# Fitting a nanobody to a Rhizobium DUF982 protein

A glutamine at the end of a target helix, hydrogen-bonded to two different binder loops, marks this site. The target is a DUF982 domain-containing protein from Rhizobium sp. BK313, and the binder is a nanobody. All structures and binding effects here come from computation, not measurement.

Target sequence: MTNETIKSKMISKYLGKLGIVLDSTDLAVCQRAFDAILLKWNIARDNEDAEQTAATIIALYQQGIHDEDKLVTLASPHPQRK

Starting binder: QVQLVESGGGLVQPGGSLRLSCAASGFTLGDYIMSWVRQAPGEGFEWVSSITPDGEIVDGDSAKGRFTTSRDDAKNTLYLQMSNLQPEDTGVYYCATLSVMRYQPPQQSWGQGTQVTVSS

Computed backbone of the complex, before any changes:
Amino acid sequence: MTNETIKSKMISKYLGKLGIVLDSTDLAVCQRAFDAILLKWNIARDNEDAEQTAATIIALYQQGIHDEDKLVTLASPHPQRK
Amino acid sequence: QVQLVESGGGLVQPGGSLRLSCAASGFTLGDYIMSWVRQAPGEGFEWVSSITPDGEIVDGDSAKGRFTTSRDDAKNTLYLQMSNLQPEDTGVYYCATLSVMRYQPPQQSWGQGTQVTVSS
């Protein structure tokens, strides 16, 4: 497994798209929340739903929510009508 | 057209209470994650609490035991009931939404804030 393959599975891939820099502690919290949600909801990592999940976690983190369990609760899929 | 307007701030004595309101227009606030966030002078944002569309409330450390978040869907209004206020609660209180749309990055909307001042 190459560095490029590992990076493609990590939330840090989406940080670059957003122009956001987090230190290693902040990144680890976000990564754990991301992985937990994808596992619980069977979301594929190359899916647009994974992209939405990552962006949602980062937005919540920027609002000051730094606890992994709270990020998981808030960023989990919710029923929403279009 | 999305608008969030906070109100209910003011000057209170330590130990006092305030209820903040956040009136939403241009959208149904119960469809989004809604948050209260505060900022003391010279500090970064501190998250206070959030409520999910299905009504789950998640509190930050500052809210635990003293602040209660609620939502009135009929009035399209978010509330923060604050009690036992202390000088360190002084700051500007914002309500914020997080909207998630297909094929779009999540969008945040913030109100202009309401000032809470707790004099010692």

Numbering runs sequentially along each chain, without an antibody scheme. The glutamine is target Q63, held by binder S35 in CDR1 and Q108 in CDR3. The binder's framework W47 covers target G64, I65 and K70, while CDR2 lies along target K70, L74 and H78. Each round mutates the reference, meaning the best binder so far.

## Round 1: V100->I

V100 in CDR3 rests against target Q52. Modeling suggests that, upon V100->I, the binder retains about the same affinity. Isoleucine also reaches target T56, apparently to little benefit, and the reference stays.

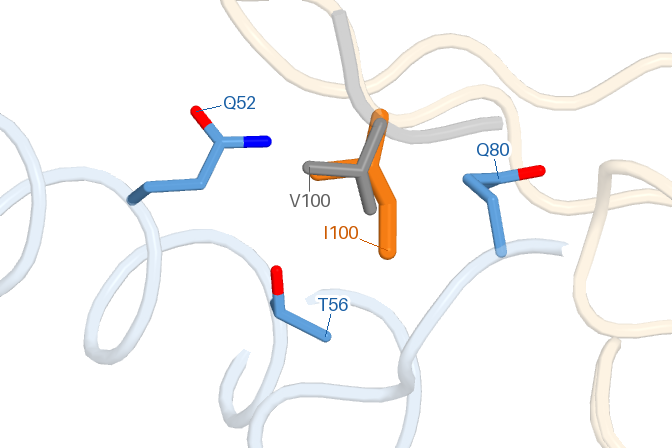
V100->I near target Q52, T56 and Q80, with the old side chain gray, the new one orange and target residues blue. Throughout, dashed lines are the polar contacts of just the one model drawn; the text counts only contacts that most of the models share.

## Round 2: P106->Y

P106 in CDR3 sits against target A55. The predicted effect of P106->Y is roughly neutral. Tyrosine meets target K17 and L18 instead, perhaps trading one patch for an equivalent one. Proline stays.

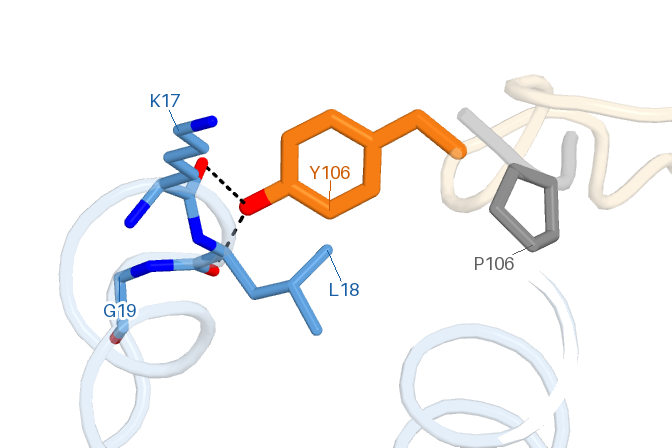
P106->Y near target K17, L18 and G19, with the old binder laid onto the new pose.

## Round 3: D54->Y

D54 in CDR2 grazes target H78. After D54->Y, predicted affinity is about the same. Tyrosine lies against target Q80 and R81 and hydrogen-bonds to R81, but binder T52 loses H78, possibly offsetting the gain. The mutation is dropped.

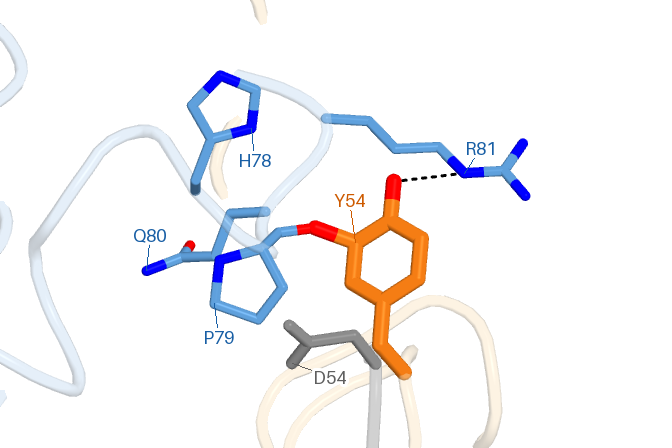
D54->Y near target H78, P79, Q80 and R81.

## Round 4: S50->R and D59->G

In CDR2, S50 contacts target L74, and the D59 backbone hydrogen-bonds to target K70. Modeling suggests that, with both mutations, the binder loses much of its affinity. No reliable pose emerges. Arginine may crowd the hydrophobic surface, or glycine may loosen the backbone. Neither is kept.

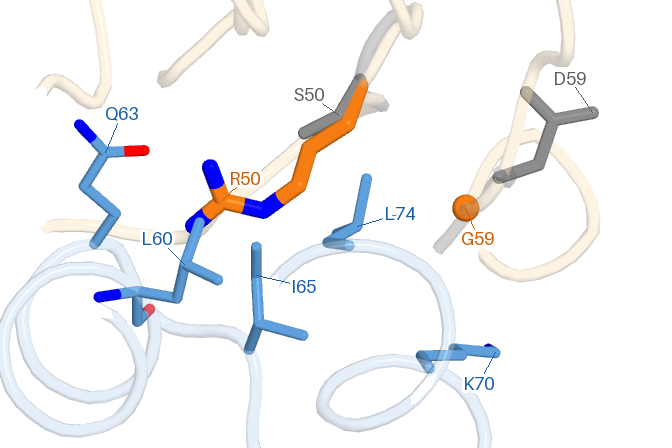
S50->R and D59->G laid onto the earlier pose, near target Q63, K70 and L74.

## Round 5: D31->H

D31 in CDR1 only brushes target Q80. The computed effect of D31->H is about neutral. Histidine makes the same glancing contact, probably too peripheral to matter, and the reference is unchanged.

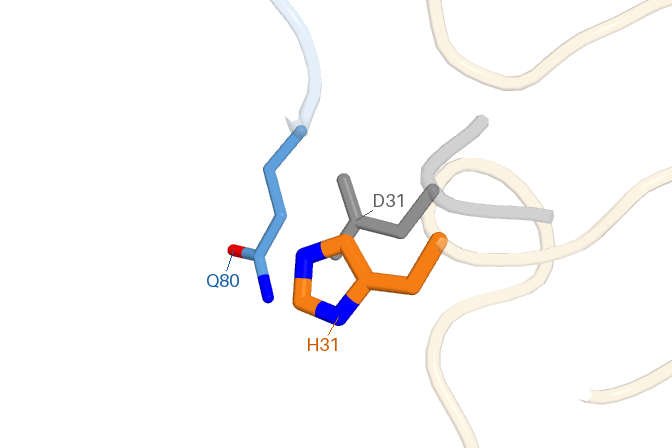
D31->H near target Q80.

## Round 6: D54->E

Binder D54 still just reaches target H78. After D54->E, predicted affinity is higher, and this variant becomes the reference. Glutamate leans on H78 and forms a salt bridge with target R81, likely because its extra methylene brings the negative charge within reach. Elsewhere, binder R102 gains a backbone-to-backbone hydrogen bond with target K82, while binder T52 leaves H78.

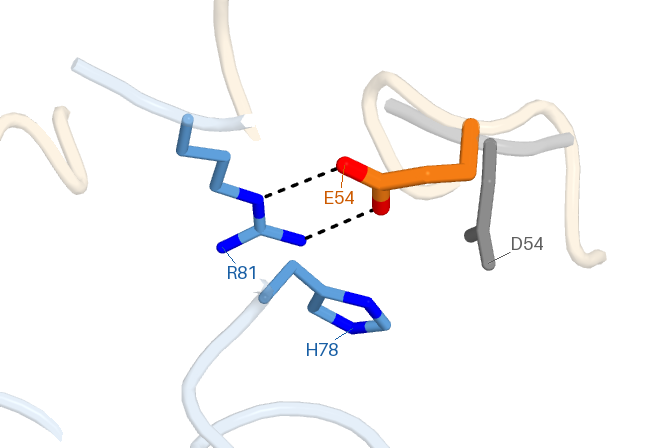
D54->E near target H78 and R81.

## Round 7: E54->F and D59->N

Binder E54 engages target H78 and R81, while binder D59 now skims target K70. Modeling suggests that, upon these mutations, the binder loses affinity. Phenylalanine contacts target H78 and Q80, and the asparagine backbone bonds to K70. The missing salt bridge is a plausible cause, though the pair leaves this unproven. Both are dropped.

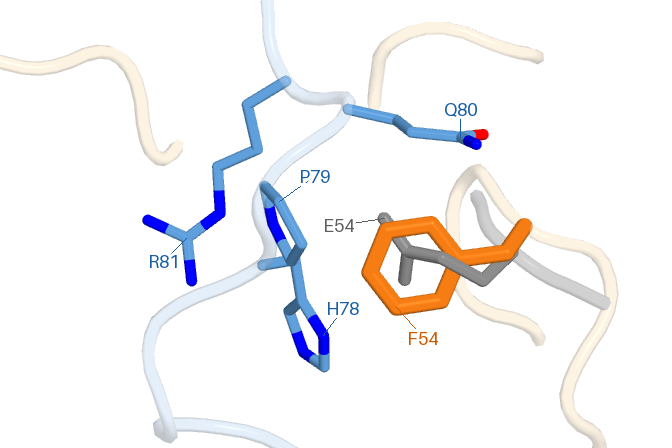
E54->F near target H78, P79, Q80 and R81.

## Round 8: S50->V and T52->G

Binder S50 sits on target L74, and binder T52 lightly touches target L74 and R81. The predicted effect of the pair is strongly detrimental, leaving no trustworthy pose. Branched valine may fit poorly, or glycine may make CDR2 too flexible. The reference stands.

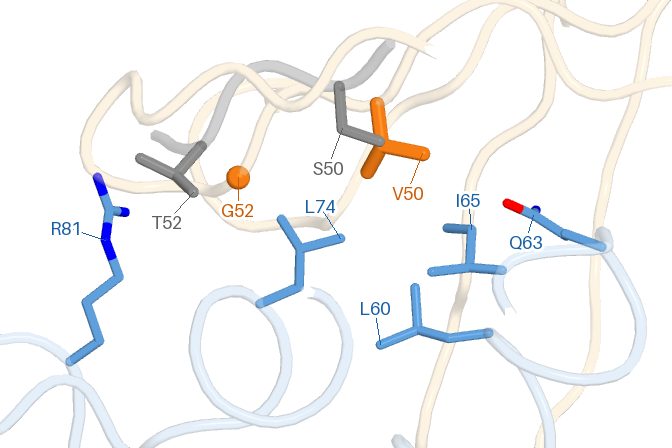
S50->V and T52->G near target Q63, L74 and R81.

## Round 9: R102->E

R102 in CDR3 forms a salt bridge with target D49 and a backbone bond with target K82. After R102->E, predicted affinity is lower. Glutamate loses both and merely grazes target Q52. Reversing the charge probably turns attraction to D49 into repulsion, and arginine stays.

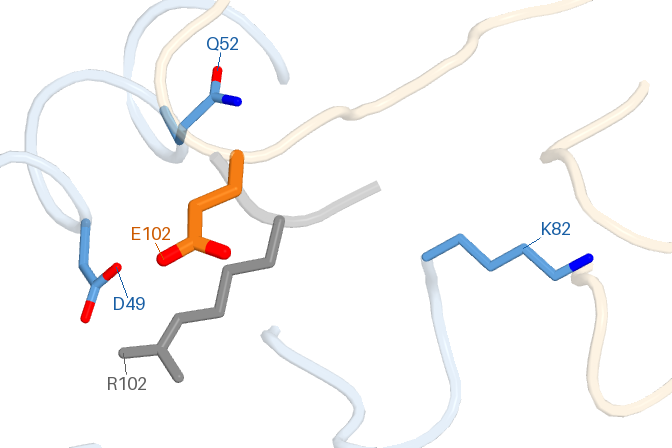
R102->E near target D49, Q52 and K82.

## Round 10: P106->T

Binder P106 still rests on target A55. Modeling suggests that, upon P106->T, the binder gains affinity, making this the reference. Threonine keeps the A55 contact, and binder L98 now also meets target T56. Removing proline's rigid ring may let CDR3 settle against the helix.

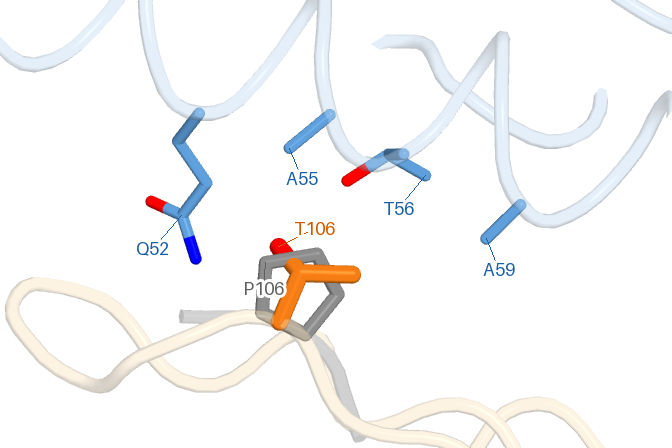
P106->T near target Q52, A55, T56 and A59.

## Round 11: V100->I

Binder V100 now lies against target R81. The predicted effect of V100->I in this setting is detrimental, so valine stays. Isoleucine still contacts R81, and binder E54 adds packing there, so the contacts do not explain the loss. Comparison with round 1 suggests that a mutation's effect depends on its surroundings.

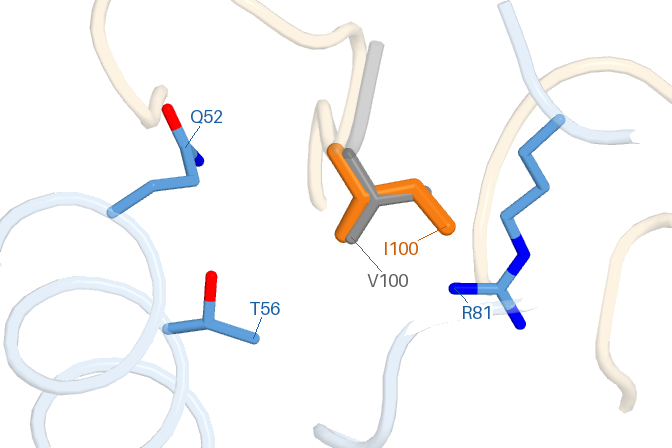
V100->I near target Q52, T56 and R81.

## Round 12: S50->A and M101->E

Binder S50 touches target L74, and the backbone of M101 in CDR3 hydrogen-bonds to target Q52. After both mutations, predicted affinity is much lower. Alanine keeps the L74 contact, but glutamate loses the bond and scarcely reaches Q52. Its charge may be unwelcome near target E48 and D49, although losing serine's hydroxyl could also matter. Neither is kept.

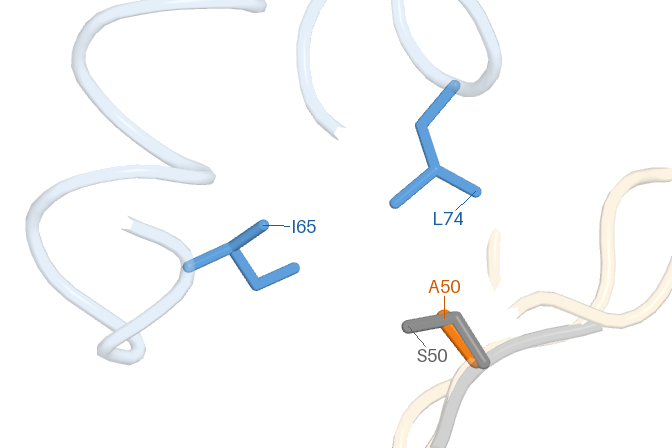
S50->A near target I65 and L74.

## Round 13: V58->W and M101->L

V58 in CDR2 nestles against target K70 and L74, while binder M101 bonds to target Q52. Modeling suggests that, with this pair, the binder loses affinity sharply. The complex has no dependable pose. Tryptophan may be too bulky, or leucine's branching may disturb CDR3. The reference is unchanged.

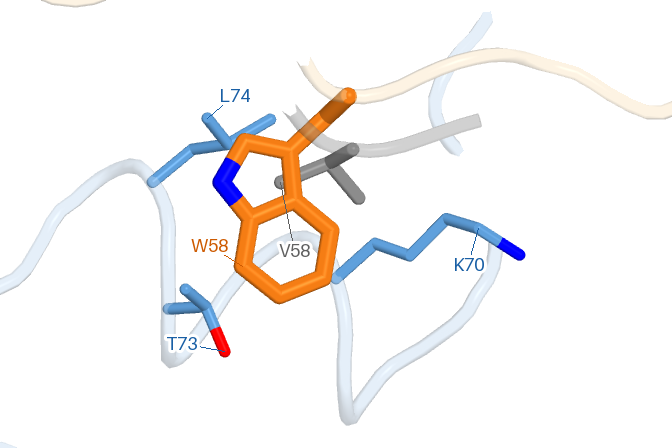
V58->W near target K70, T73 and L74.

## Round 14: E54->Q

Binder E54 rests on target H78 and pairs with target R81. The predicted effect of E54->Q is strongly detrimental. Glutamine keeps H78 but loses the salt bridge. Binder P53 and V100 also leave R81, and binder T97 loses a backbone hydrogen bond to target Q63. Because glutamine is nearly glutamate's size, the charge is the likely essential feature. Glutamate stays.

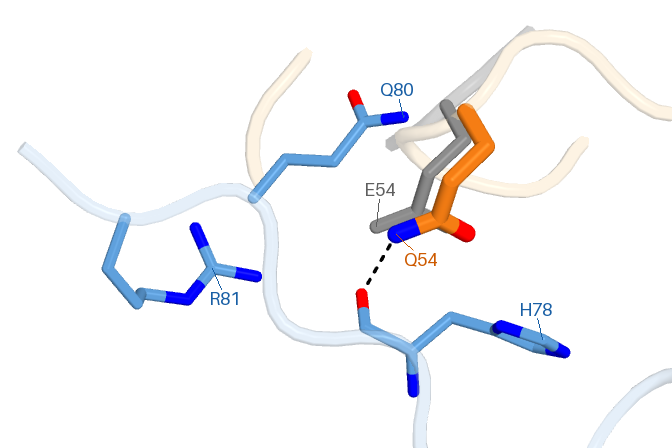
E54->Q near target H78, Q80 and R81.

## Round 15: I33->V

I33 in CDR1 presses on target L74. After I33->V, predicted affinity is far lower. Valine touches L74 and target H78, and binder P53 and E54 exchange their interactions with target R81 for new ones with H78. Binder T97 loses its bond to target Q63. Removing one methyl group seems to shift the surrounding interface, and isoleucine is retained.

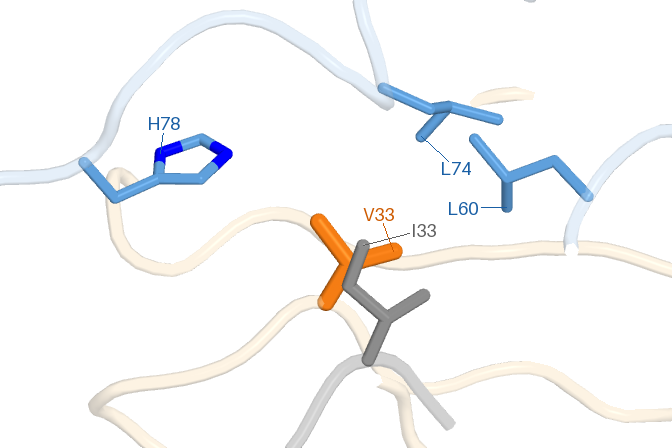
I33->V near target L60, L74 and H78.

## Round 16: T52->I and L98->I

Binder T52 skims target L74 and R81, while L98 in CDR3 covers target T56, A59 and L60. Modeling suggests that, upon both mutations, the binder gains affinity, and the pair enters the reference. Binder I52 packs against L74, and binder I98 meets target A59, L60 and Q63, while binder Q108 gives up its packing against Q63. Better hydrophobic fit is plausible, but neither mutation can be credited alone.

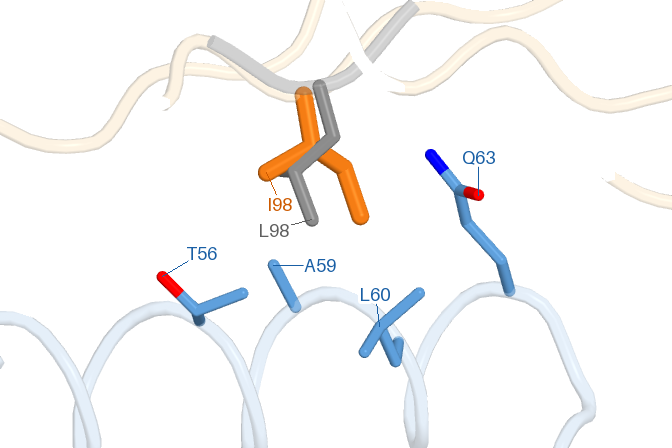
L98->I near target T56, A59, L60 and Q63.

## Round 17: S35->L and I52->Q

Binder S35 hydrogen-bonds to target Q63, and binder I52 lies on target L74. The predicted effect of these mutations is strongly detrimental, with no credible pose. Leucine's side chain cannot supply serine's hydrogen bond, and polar glutamine may suit L74 poorly. Either could be responsible, and both are dropped.

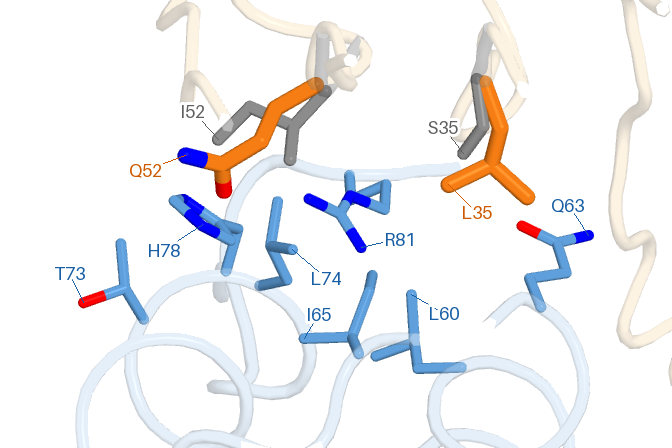
S35->L and I52->Q laid onto the earlier pose, near target L60, Q63, L74 and H78.

## What this target wants

The best design carries T52->I, D54->E, L98->I and P106->T. It is predicted to bind far better than the start, with a confidently modeled interface.

Final binder: QVQLVESGGGLVQPGGSLRLSCAASGFTLGDYIMSWVRQAPGEGFEWVSSIIPEGEIVDGDSAKGRFTTSRDDAKNTLYLQMSNLQPEDTGVYYCATISVMRYQPTQQSWGQGTQVTVSS

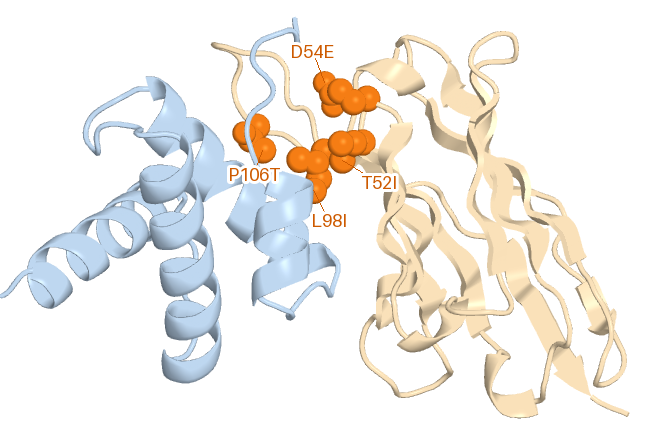
The final complex, with the target pale blue, the binder pale orange and side chains that differ from the start as orange spheres.

The predictions favor a long acidic side chain at binder position 54 to pair with target R81, which binder P53 and V100 flank. Target K82 takes a salt bridge from binder D31 and a backbone bond from binder R102.

Around target L74, they favor aliphatic binder residues I33, I52 and V58 beside a small S50, with W47 covering the adjacent surface. Along the target helix from Q52 to Q63, binder I98 and T106 supply packing and the M101 backbone holds Q52. Target Q63 keeps its polar partners in binder S35, Q108 and the T97 backbone.

The predictions argue against neutralizing binder E54, shortening I33, making R102 acidic, or enlarging V100 to isoleucine once it meets target R81. Mutations at binder positions 35, 50, 58, 59 and 101 also warrant caution, though they are tested only in pairs. Added contacts alone do not ensure higher predicted affinity, so check what the rest of the interface gives up for them.